# A nanobody against a Nitrospirillum sterol-binding protein

A lysine on a short strand, its long charged side chain flanked by backbone available for hydrogen bonding, marked this site on a sterol-binding protein from Nitrospirillum. Nearby, a helix displayed tyrosine, leucine and methionine. The binder was a nanobody, and every structure and outcome described here was predicted by a model, with none measured experimentally.

Target sequence, possibly a single domain: MVSVEDFIESVVGKLKTAIAAKPAPAKSLKIKIKDVGVVLANAATVEAQEGAADTVITVSRSDFENLASGKLNPQMAYLQGKIKIEGDPAAALQWLPFIQGKVS

Starting nanobody: QVQLQESGGGLVQAGGSLRLSCAASGSSLDLYIFGWYRQAPGKEREQVAGILGGDLTYYADSVKGRFTISRDNDTVYLQMNSLKPEDTAVYYCAANYPLGPGDPGEYEYWGQGTQVTVSS

In silico complex, binder last:
Amino acid sequence: MVSVEDFIESVVGKLKTAIAAKPAPAKSLKIKIKDVGVVLANAATVEAQEGAADTVITVSRSDFENLASGKLNPQMAYLQGKIKIEGDPAAALQWLPFIQGKVS
Amino acid sequence: QVQLQESGGGLVQAGGSLRLSCAASGSSLDLYIFGWYRQAPGKEREQVAGILGGDLTYYADSVKGRFTISRDNDTVYLQMNSLKPEDTAVYYCAANYPLGPGDPGEYEYWGQGTQVTVSS
Repeated sequence: MVSVEDFIESVVGKLKTAIAAKPAPAKSLKIKIKDVGVVLANAATVEAQEGAADTVITVSRSDFENLASGKLNPQMAYLQGKIKIEGDPAAALQWLPFIQGKVS
Repeated sequence: QVQLQESGGGLVQAGGSLRLSCAASGSSLDLYIFGWYRQAPGKEREQVAGILGGDLTYYADSVKGRFTISRDNDTVYLQMNSLKPEDTAVYYCAANYPLGPGDPGEYEYWGQGTQVTVSS
């Protein structure tokens, strides 16, 4: 079982790797993973800390893991009430390939 | 604030059909996701279907191909075909505003429920 700190660090690392491969979306992103922590991504910077962002996604750890692995479709997660989004949902969706590590 | 009123429940034999209706009232209803949930005695409530707009839909695996969710203006429907005894439950209409702060996984507004009983 991965600790909360190790899990957040893996998310930060995966986003940093993806941003190195492809420029990040213009709108910044904050991911609030319930009972785990917060990841803030702005341009080339990814940090495990609170802060302001243009787009905020709130999700459980298990649903985030399933979204990141591709086991959970983002449209279905949205319809099932598994995510809350502050800001534009289309802007949030631009970050999904980065979360999944599927940037080209 | 959204208010939801279900109707259309009742007793039906296995293999039969029922159509549930949910009359919704409130402001900005087009921004809400609507869903149907059910709860059988001694079981946790489960989502069986959801709809956003007119054509973005979700179905639980247990009802795919048998249930159809649809929306006409401020009324949400659940067409239930090929009903089985295991479909027996109280069915709830629910609405959720997915934009903005708040806890995910909990729909915000609920109707009072309508009983569906499927006999063999």

Numbering ran sequentially along each chain, without an antibody scheme. At the start, the binder's CDR1 and CDR2 lay against the target's helix from Gln75 to Gln80, while CDR3 followed the strand from Lys84 to Glu86 and reached the neighboring loops. Each mutant carried one swap and was compared with the parent sequence, the best design up to that point.

## 1. Leu99 to tyrosine

With tyrosine in place of Leu99, the binder likely ranked below the parent sequence. In CDR3, the leucine had rested against the target's Pro89. The mutant could not be placed reliably, so any difficulty in fitting the larger, stiffer ring remained a guess.

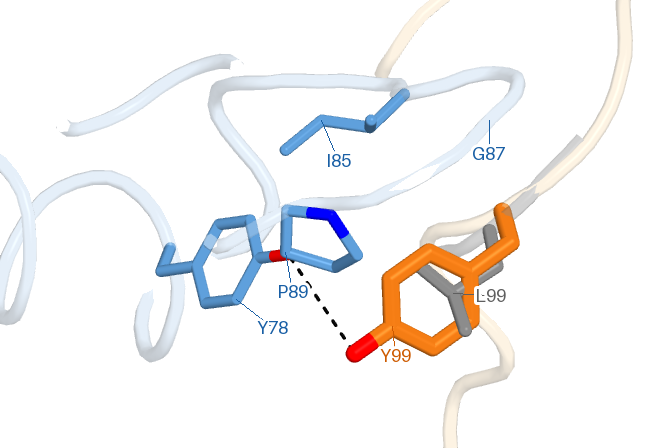
Tyrosine in place of Leu99 near target Tyr78, Ile85 and Pro89, with the old side chain gray, the new one orange and target residues blue. These views use one predicted model apiece and draw its polar contacts as dashes; the text counts only contacts that most of the models share.

## 2. Tyr58 to glycine

With glycine in place of Tyr58, the predicted grip on the target loosened. This CDR2 tyrosine had covered the target's Met76, Leu79 and Gln80 and hydrogen-bonded to Gln80. No dependable binding mode emerged, plausibly because glycine left that face of the helix bare.

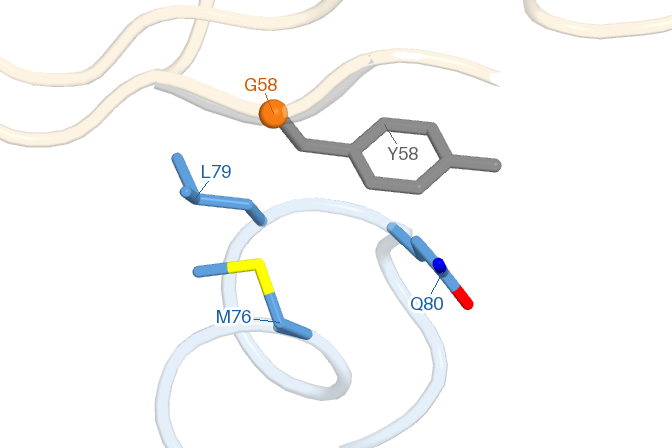
Glycine in place of Tyr58, overlaid on the parent's pose, with target Met76, Leu79 and Gln80.

## 3. Gly102 to glutamate

Modeling suggested that the binder lost affinity with glutamate in place of Gly102. The CDR3 glycine had only grazed the target's Thr58 and Lys84. An acid beside a lysine might have seemed attractive, but the mutant's position was uncertain and no salt bridge could be established.

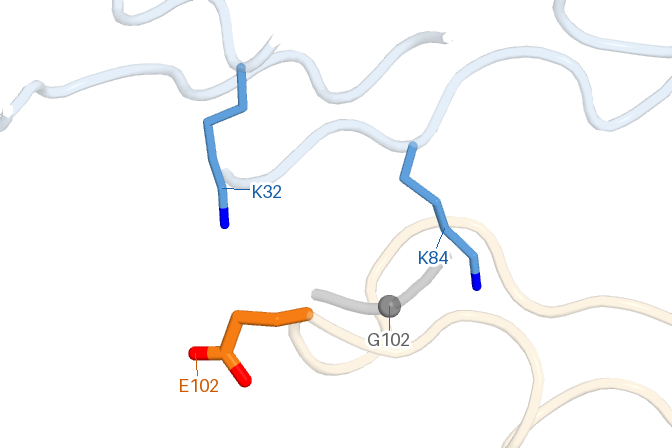
Glutamate in place of Gly102, overlaid on the parent's pose, with target Lys32 and Lys84.

## 4. Pro104 to asparagine

Asparagine in place of Pro104 drew an unfavorable prediction for binding. The CDR3 proline had nestled among the target's Lys34, Thr58, Val59, Lys82 and Ile83. The mutant gave no trustworthy pose, and I suspected that a polar amide was a poor substitute for a hydrocarbon ring there.

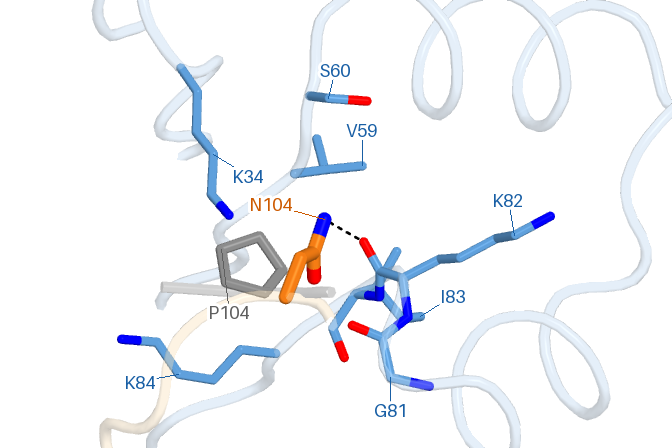
Asparagine in place of Pro104, with target Lys34, Val59, Ser60 and Gly81 through Lys84.

## 5. Tyr97 to threonine

Next came threonine in place of Tyr97, predicted to do little to binding. This CDR3 position hydrogen-bonded to the target's Lys84 through its backbone, which threonine did equally well. Elsewhere, the binder's Asp103 gained contact with Lys34, while Tyr58 lost its hydrogen bond to Gln80 and Glu108 its salt bridge to Lys84. The ring seemed dispensable, but with no clear gain the parent sequence stayed.

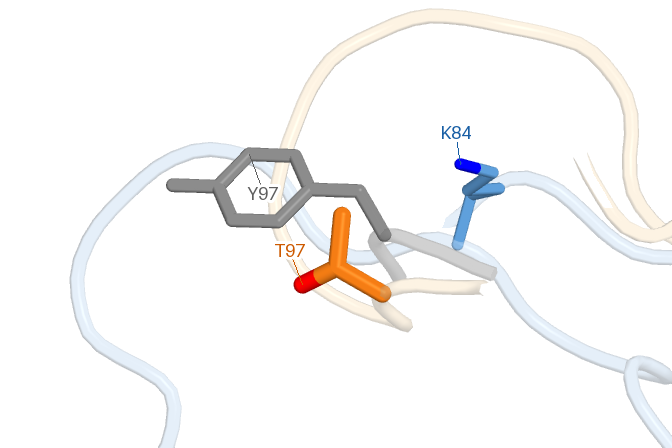
Threonine in place of Tyr97, beside target Lys84.

## 6. Gly102 to arginine

With arginine in place of Gly102, the binder likely fell below the parent sequence. A long basic side chain replaced the glycine's glancing contact with target Thr58 and Lys84, and the complex was poorly defined. Since both charges had fared worse, limited room or a need for glycine's flexibility seemed a better explanation than the sign of the charge.

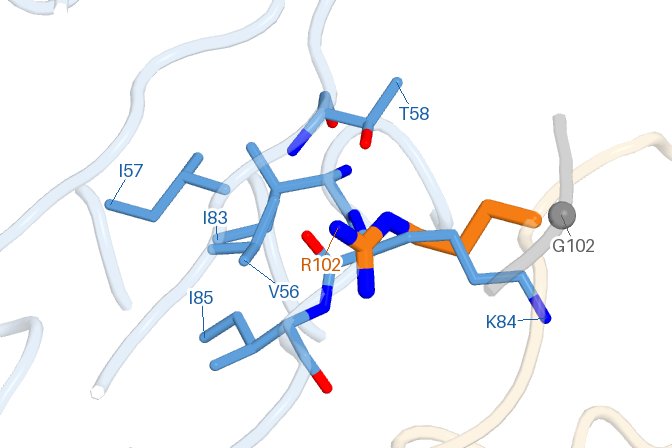
Arginine in place of Gly102, overlaid on the parent's pose, with target Val56 through Thr58 and Ile83 through Ile85.

## 7. Gly105 to lysine

The modeled grip slackened with lysine in place of Gly105. The CDR3 glycine had made a main-chain hydrogen bond with the backbone of the target's Gly81. The mutant had no convincing placement, perhaps because a side chain hindered the loop's close approach.

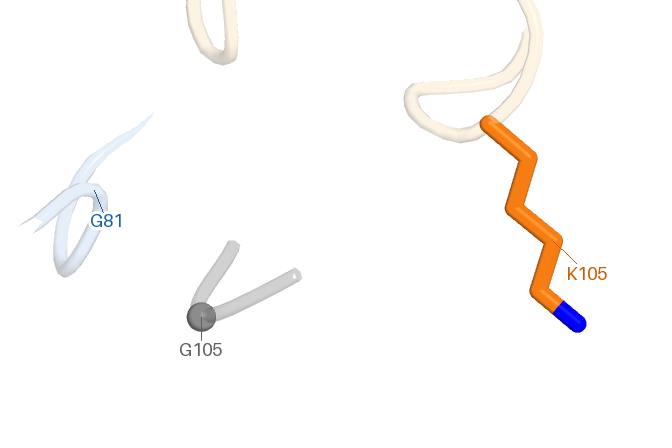
Lysine in place of Gly105, overlaid on the parent's pose, with target Gly81.

## 8. Tyr107 to phenylalanine

Modeling suggested that phenylalanine in place of Tyr107 gained the binder affinity. The CDR3 tyrosine had hydrogen-bonded to the backbone of the target's Leu79, whereas phenylalanine leaned against Gln80. The binder's Glu108 also lost its salt bridge to Lys84. A contact tally hardly explained the gain, though the ring may have settled better without a hydroxyl to satisfy. Phe107 entered the parent sequence.

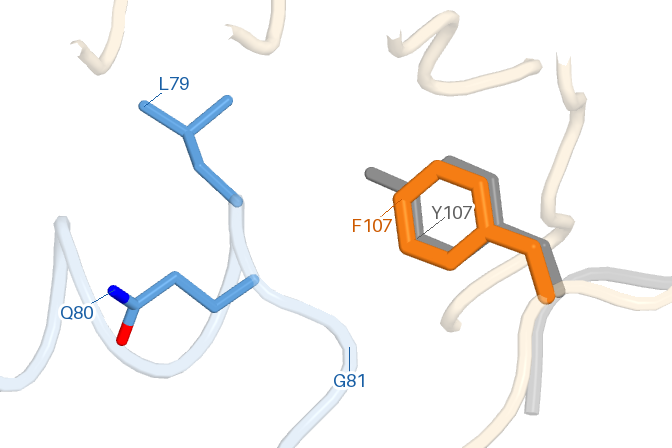
Phenylalanine in place of Tyr107, with target Leu79, Gln80 and Gly81.

## 9. Ile33 to valine

For valine in place of Ile33, the computed verdict on binding was favorable. In CDR1, isoleucine had touched the target's Tyr78 and Leu79. Valine, one carbon smaller, kept only Leu79, and the salt bridge from the binder's Glu108 to Lys84 returned. The trim may have let the nanobody seat more comfortably, and Val33 was carried forward.

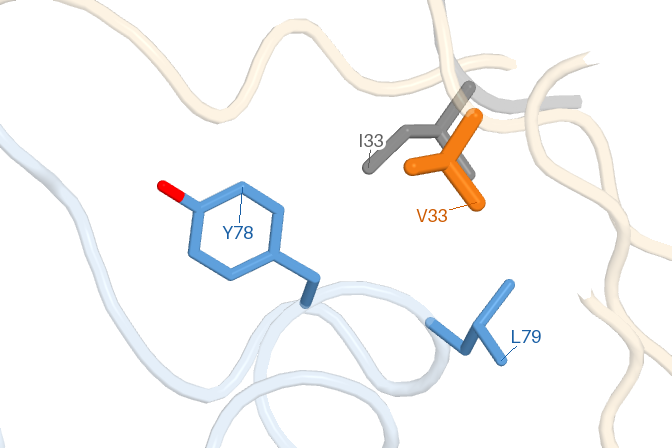
Valine in place of Ile33, with target Tyr78 and Leu79.

## 10. Gly105 to asparagine

Asparagine in place of Gly105 was predicted to reduce binding. It preserved the backbone bond to the target's Gly81, added a hydrogen bond to Asp63 and lay against Lys82. The binder's Asn96 also bonded to Lys84, but Pro104 lost touch with Ile83. As with lysine, a side chain here may have disturbed the loop, at a cost the new polar contacts did not repay.

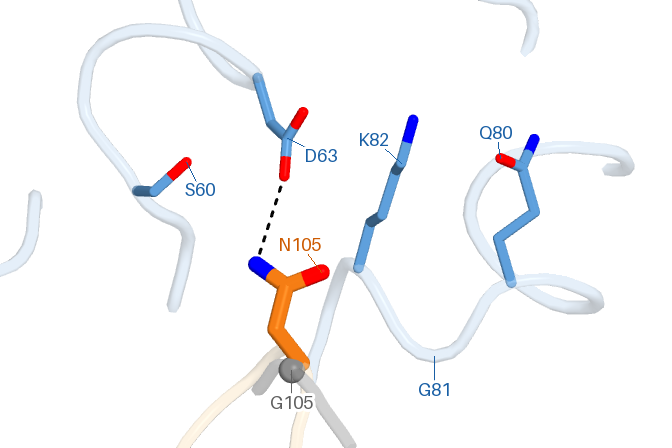
Asparagine in place of Gly105, with target Ser60, Asp63 and Gln80 through Lys82.

## 11. Pro104 to valine

With valine in place of Pro104, the binder likely ranked above the parent sequence. Valine kept the contacts that proline made in this parent with the target's Thr58, Val59, Lys82, Ile83 and Lys84. It gave up Lys34, which formed a salt bridge with the binder's Asp103 instead. Unlike asparagine, valine was nonpolar, and it may also have freed the backbone for that pairing. Val104 was kept.

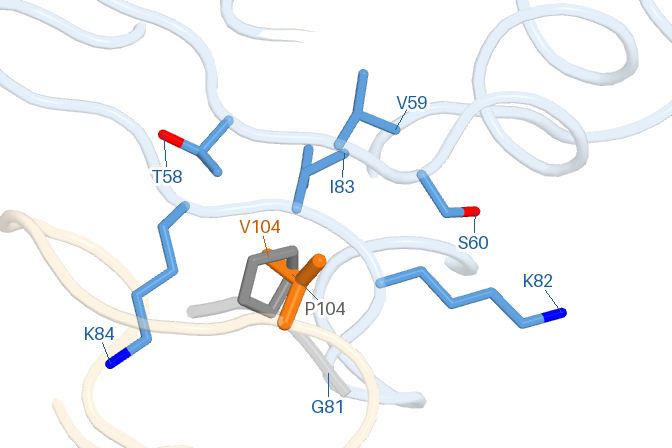
Valine in place of Pro104, with target Thr58 through Ser60 and Gly81 through Lys84.

## 12. Gly100 to serine

With serine in place of Gly100, the predicted grip loosened sharply. This CDR3 glycine had paired backbone to backbone with the target's Ile85. The mutant could not be positioned with confidence, suggesting that even a small side chain was hard to accommodate along the strand.

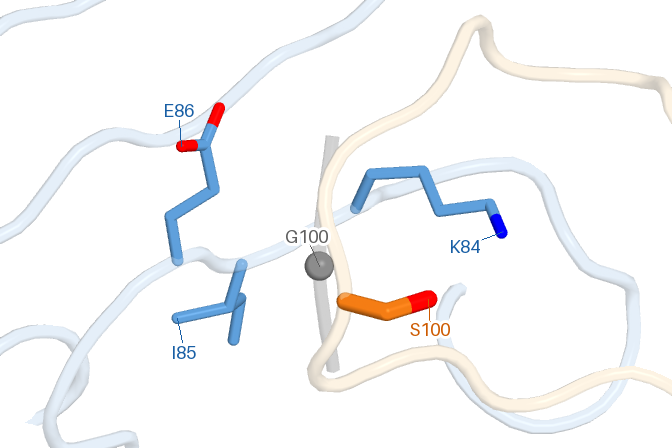
Serine in place of Gly100, with target Lys84, Ile85 and Glu86.

## 13. Leu99 to tyrosine

Modeling suggested that tyrosine in place of Leu99, now tried in the updated parent, raised affinity. Leucine here touched the target's Tyr78, while tyrosine spanned both Tyr78 and Pro89, good partners for an aromatic ring. The same swap had fared worse before Phe107, Val33 and Val104 arrived, so its value apparently depended on context, though no single earlier swap could be credited. Tyr99 joined the parent sequence.

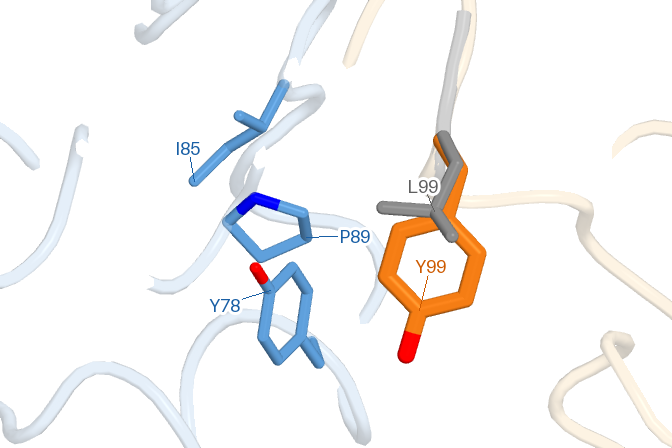
Tyrosine in place of Leu99, with target Tyr78, Ile85 and Pro89.

## 14. Leu56 to glycine

The prediction for glycine in place of Leu56 was strongly unfavorable. This CDR2 leucine had lain across the target's Gln75 and Leu79, and without it no reliable complex appeared. As at binder position 58, stripping nonpolar cover from the helix was the probable cost.

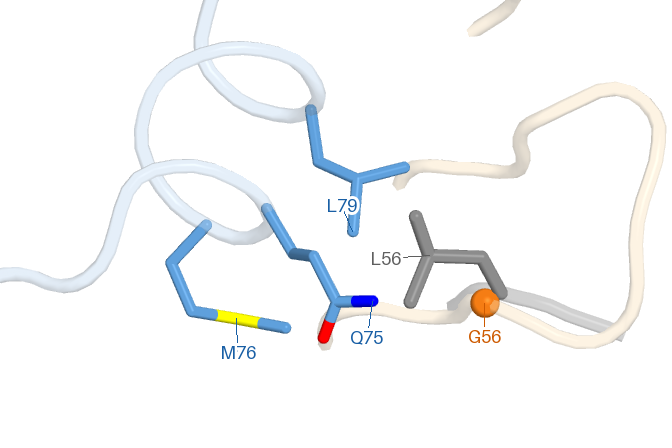
Glycine in place of Leu56, overlaid on the parent's pose, with target Gln75, Met76 and Leu79.

## 15. Val104 to glutamine

Glutamine in place of Val104 was expected to cut binding substantially. Valine had fitted against the target's Thr58, Val59 and Lys82 through Lys84, whereas the mutant's placement was unresolved. Both amides had now done poorly where proline and valine served, pointing to a preference for compact, nonpolar side chains.

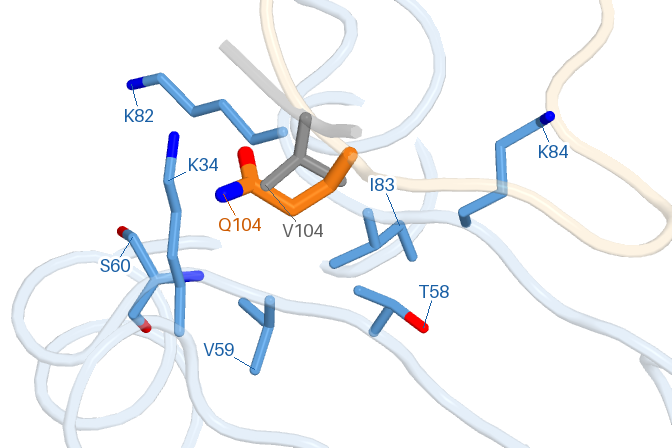
Glutamine in place of Val104, with target Lys34, Thr58 through Ser60 and Lys82 through Lys84.

## 16. Gly50 to valine

With valine in place of Gly50, the binder likely ranked far below the parent sequence. The CDR2 glycine had just brushed the target's Leu79, and the mutant yielded no credible pose. Valine may have crowded the space that leucine needed, or upset the nanobody's own packing.

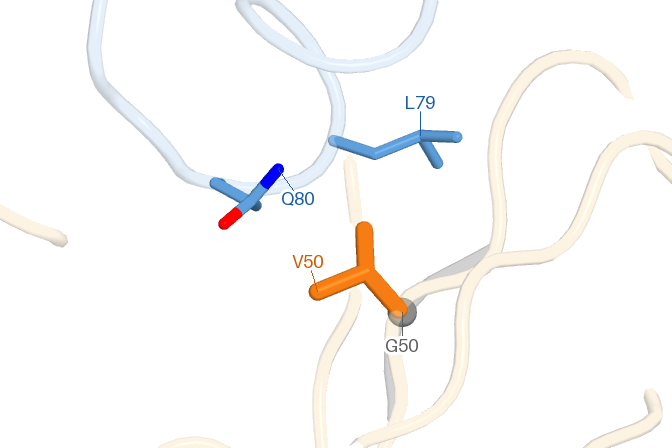
Valine in place of Gly50, overlaid on the parent's pose, with target Leu79 and Gln80.

## 17. Pro98 to leucine

The computed grip weakened greatly with leucine in place of Pro98. Leucine still touched the target's Tyr78, but proline's backbone hydrogen bond with Ile85 disappeared, and the binder's Tyr99 lost contact with Tyr78. Proline's rigidity had probably held this part of CDR3 in register with the strand.

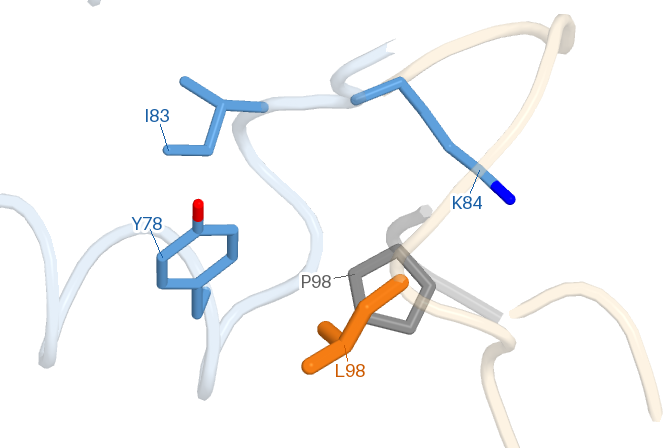
Leucine in place of Pro98, with target Tyr78, Ile83 and Lys84.

## What this target wants from a binder

The best design was mutant 13, combining Val33, Tyr99, Val104 and Phe107. It was predicted to bind far better than the start, with a confidently modeled interface.

Final sequence: QVQLQESGGGLVQAGGSLRLSCAASGSSLDLYVFGWYRQAPGKEREQVAGILGGDLTYYADSVKGRFTISRDNDTVYLQMNSLKPEDTAVYYCAANYPYGPGDVGEFEYWGQGTQVTVSS

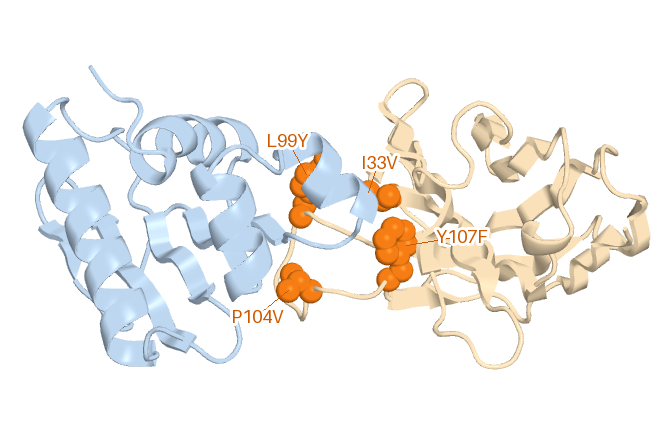
The final complex, with the target pale blue, the binder pale orange and side chains differing from the start as orange spheres.

On the target's helix, the predictions favored hydrophobic cover around Leu79, supplied by the binder's Val33, Leu56 and Tyr58, with room left at Gly50. Phenylalanine was preferred at binder position 107, against the target's Gln80 and Gly81. Framework Gln47 also bonded to the backbone of Leu79 in the final model, though it was never varied.

Along the strand and loops, they favored a CDR3 shaped for backbone bonding, with Pro98 meeting the target's Ile85, Gly105 meeting Gly81, and glycines kept at 100 and 102. Position 104 needed a compact nonpolar side chain, while an aromatic at 99 bridged the target's Tyr78 and Pro89 only in the later background. The binder's Asp103 and Glu108 paired with Lys34 and Lys84, although neither acid was tested directly.

The predictions argued against adding side chains at these glycines, putting amides at 104, removing the side chains at 56 or 58, and loosening the loop at Pro98. Throughout, close fit appeared to matter more than additional hydrogen bonds.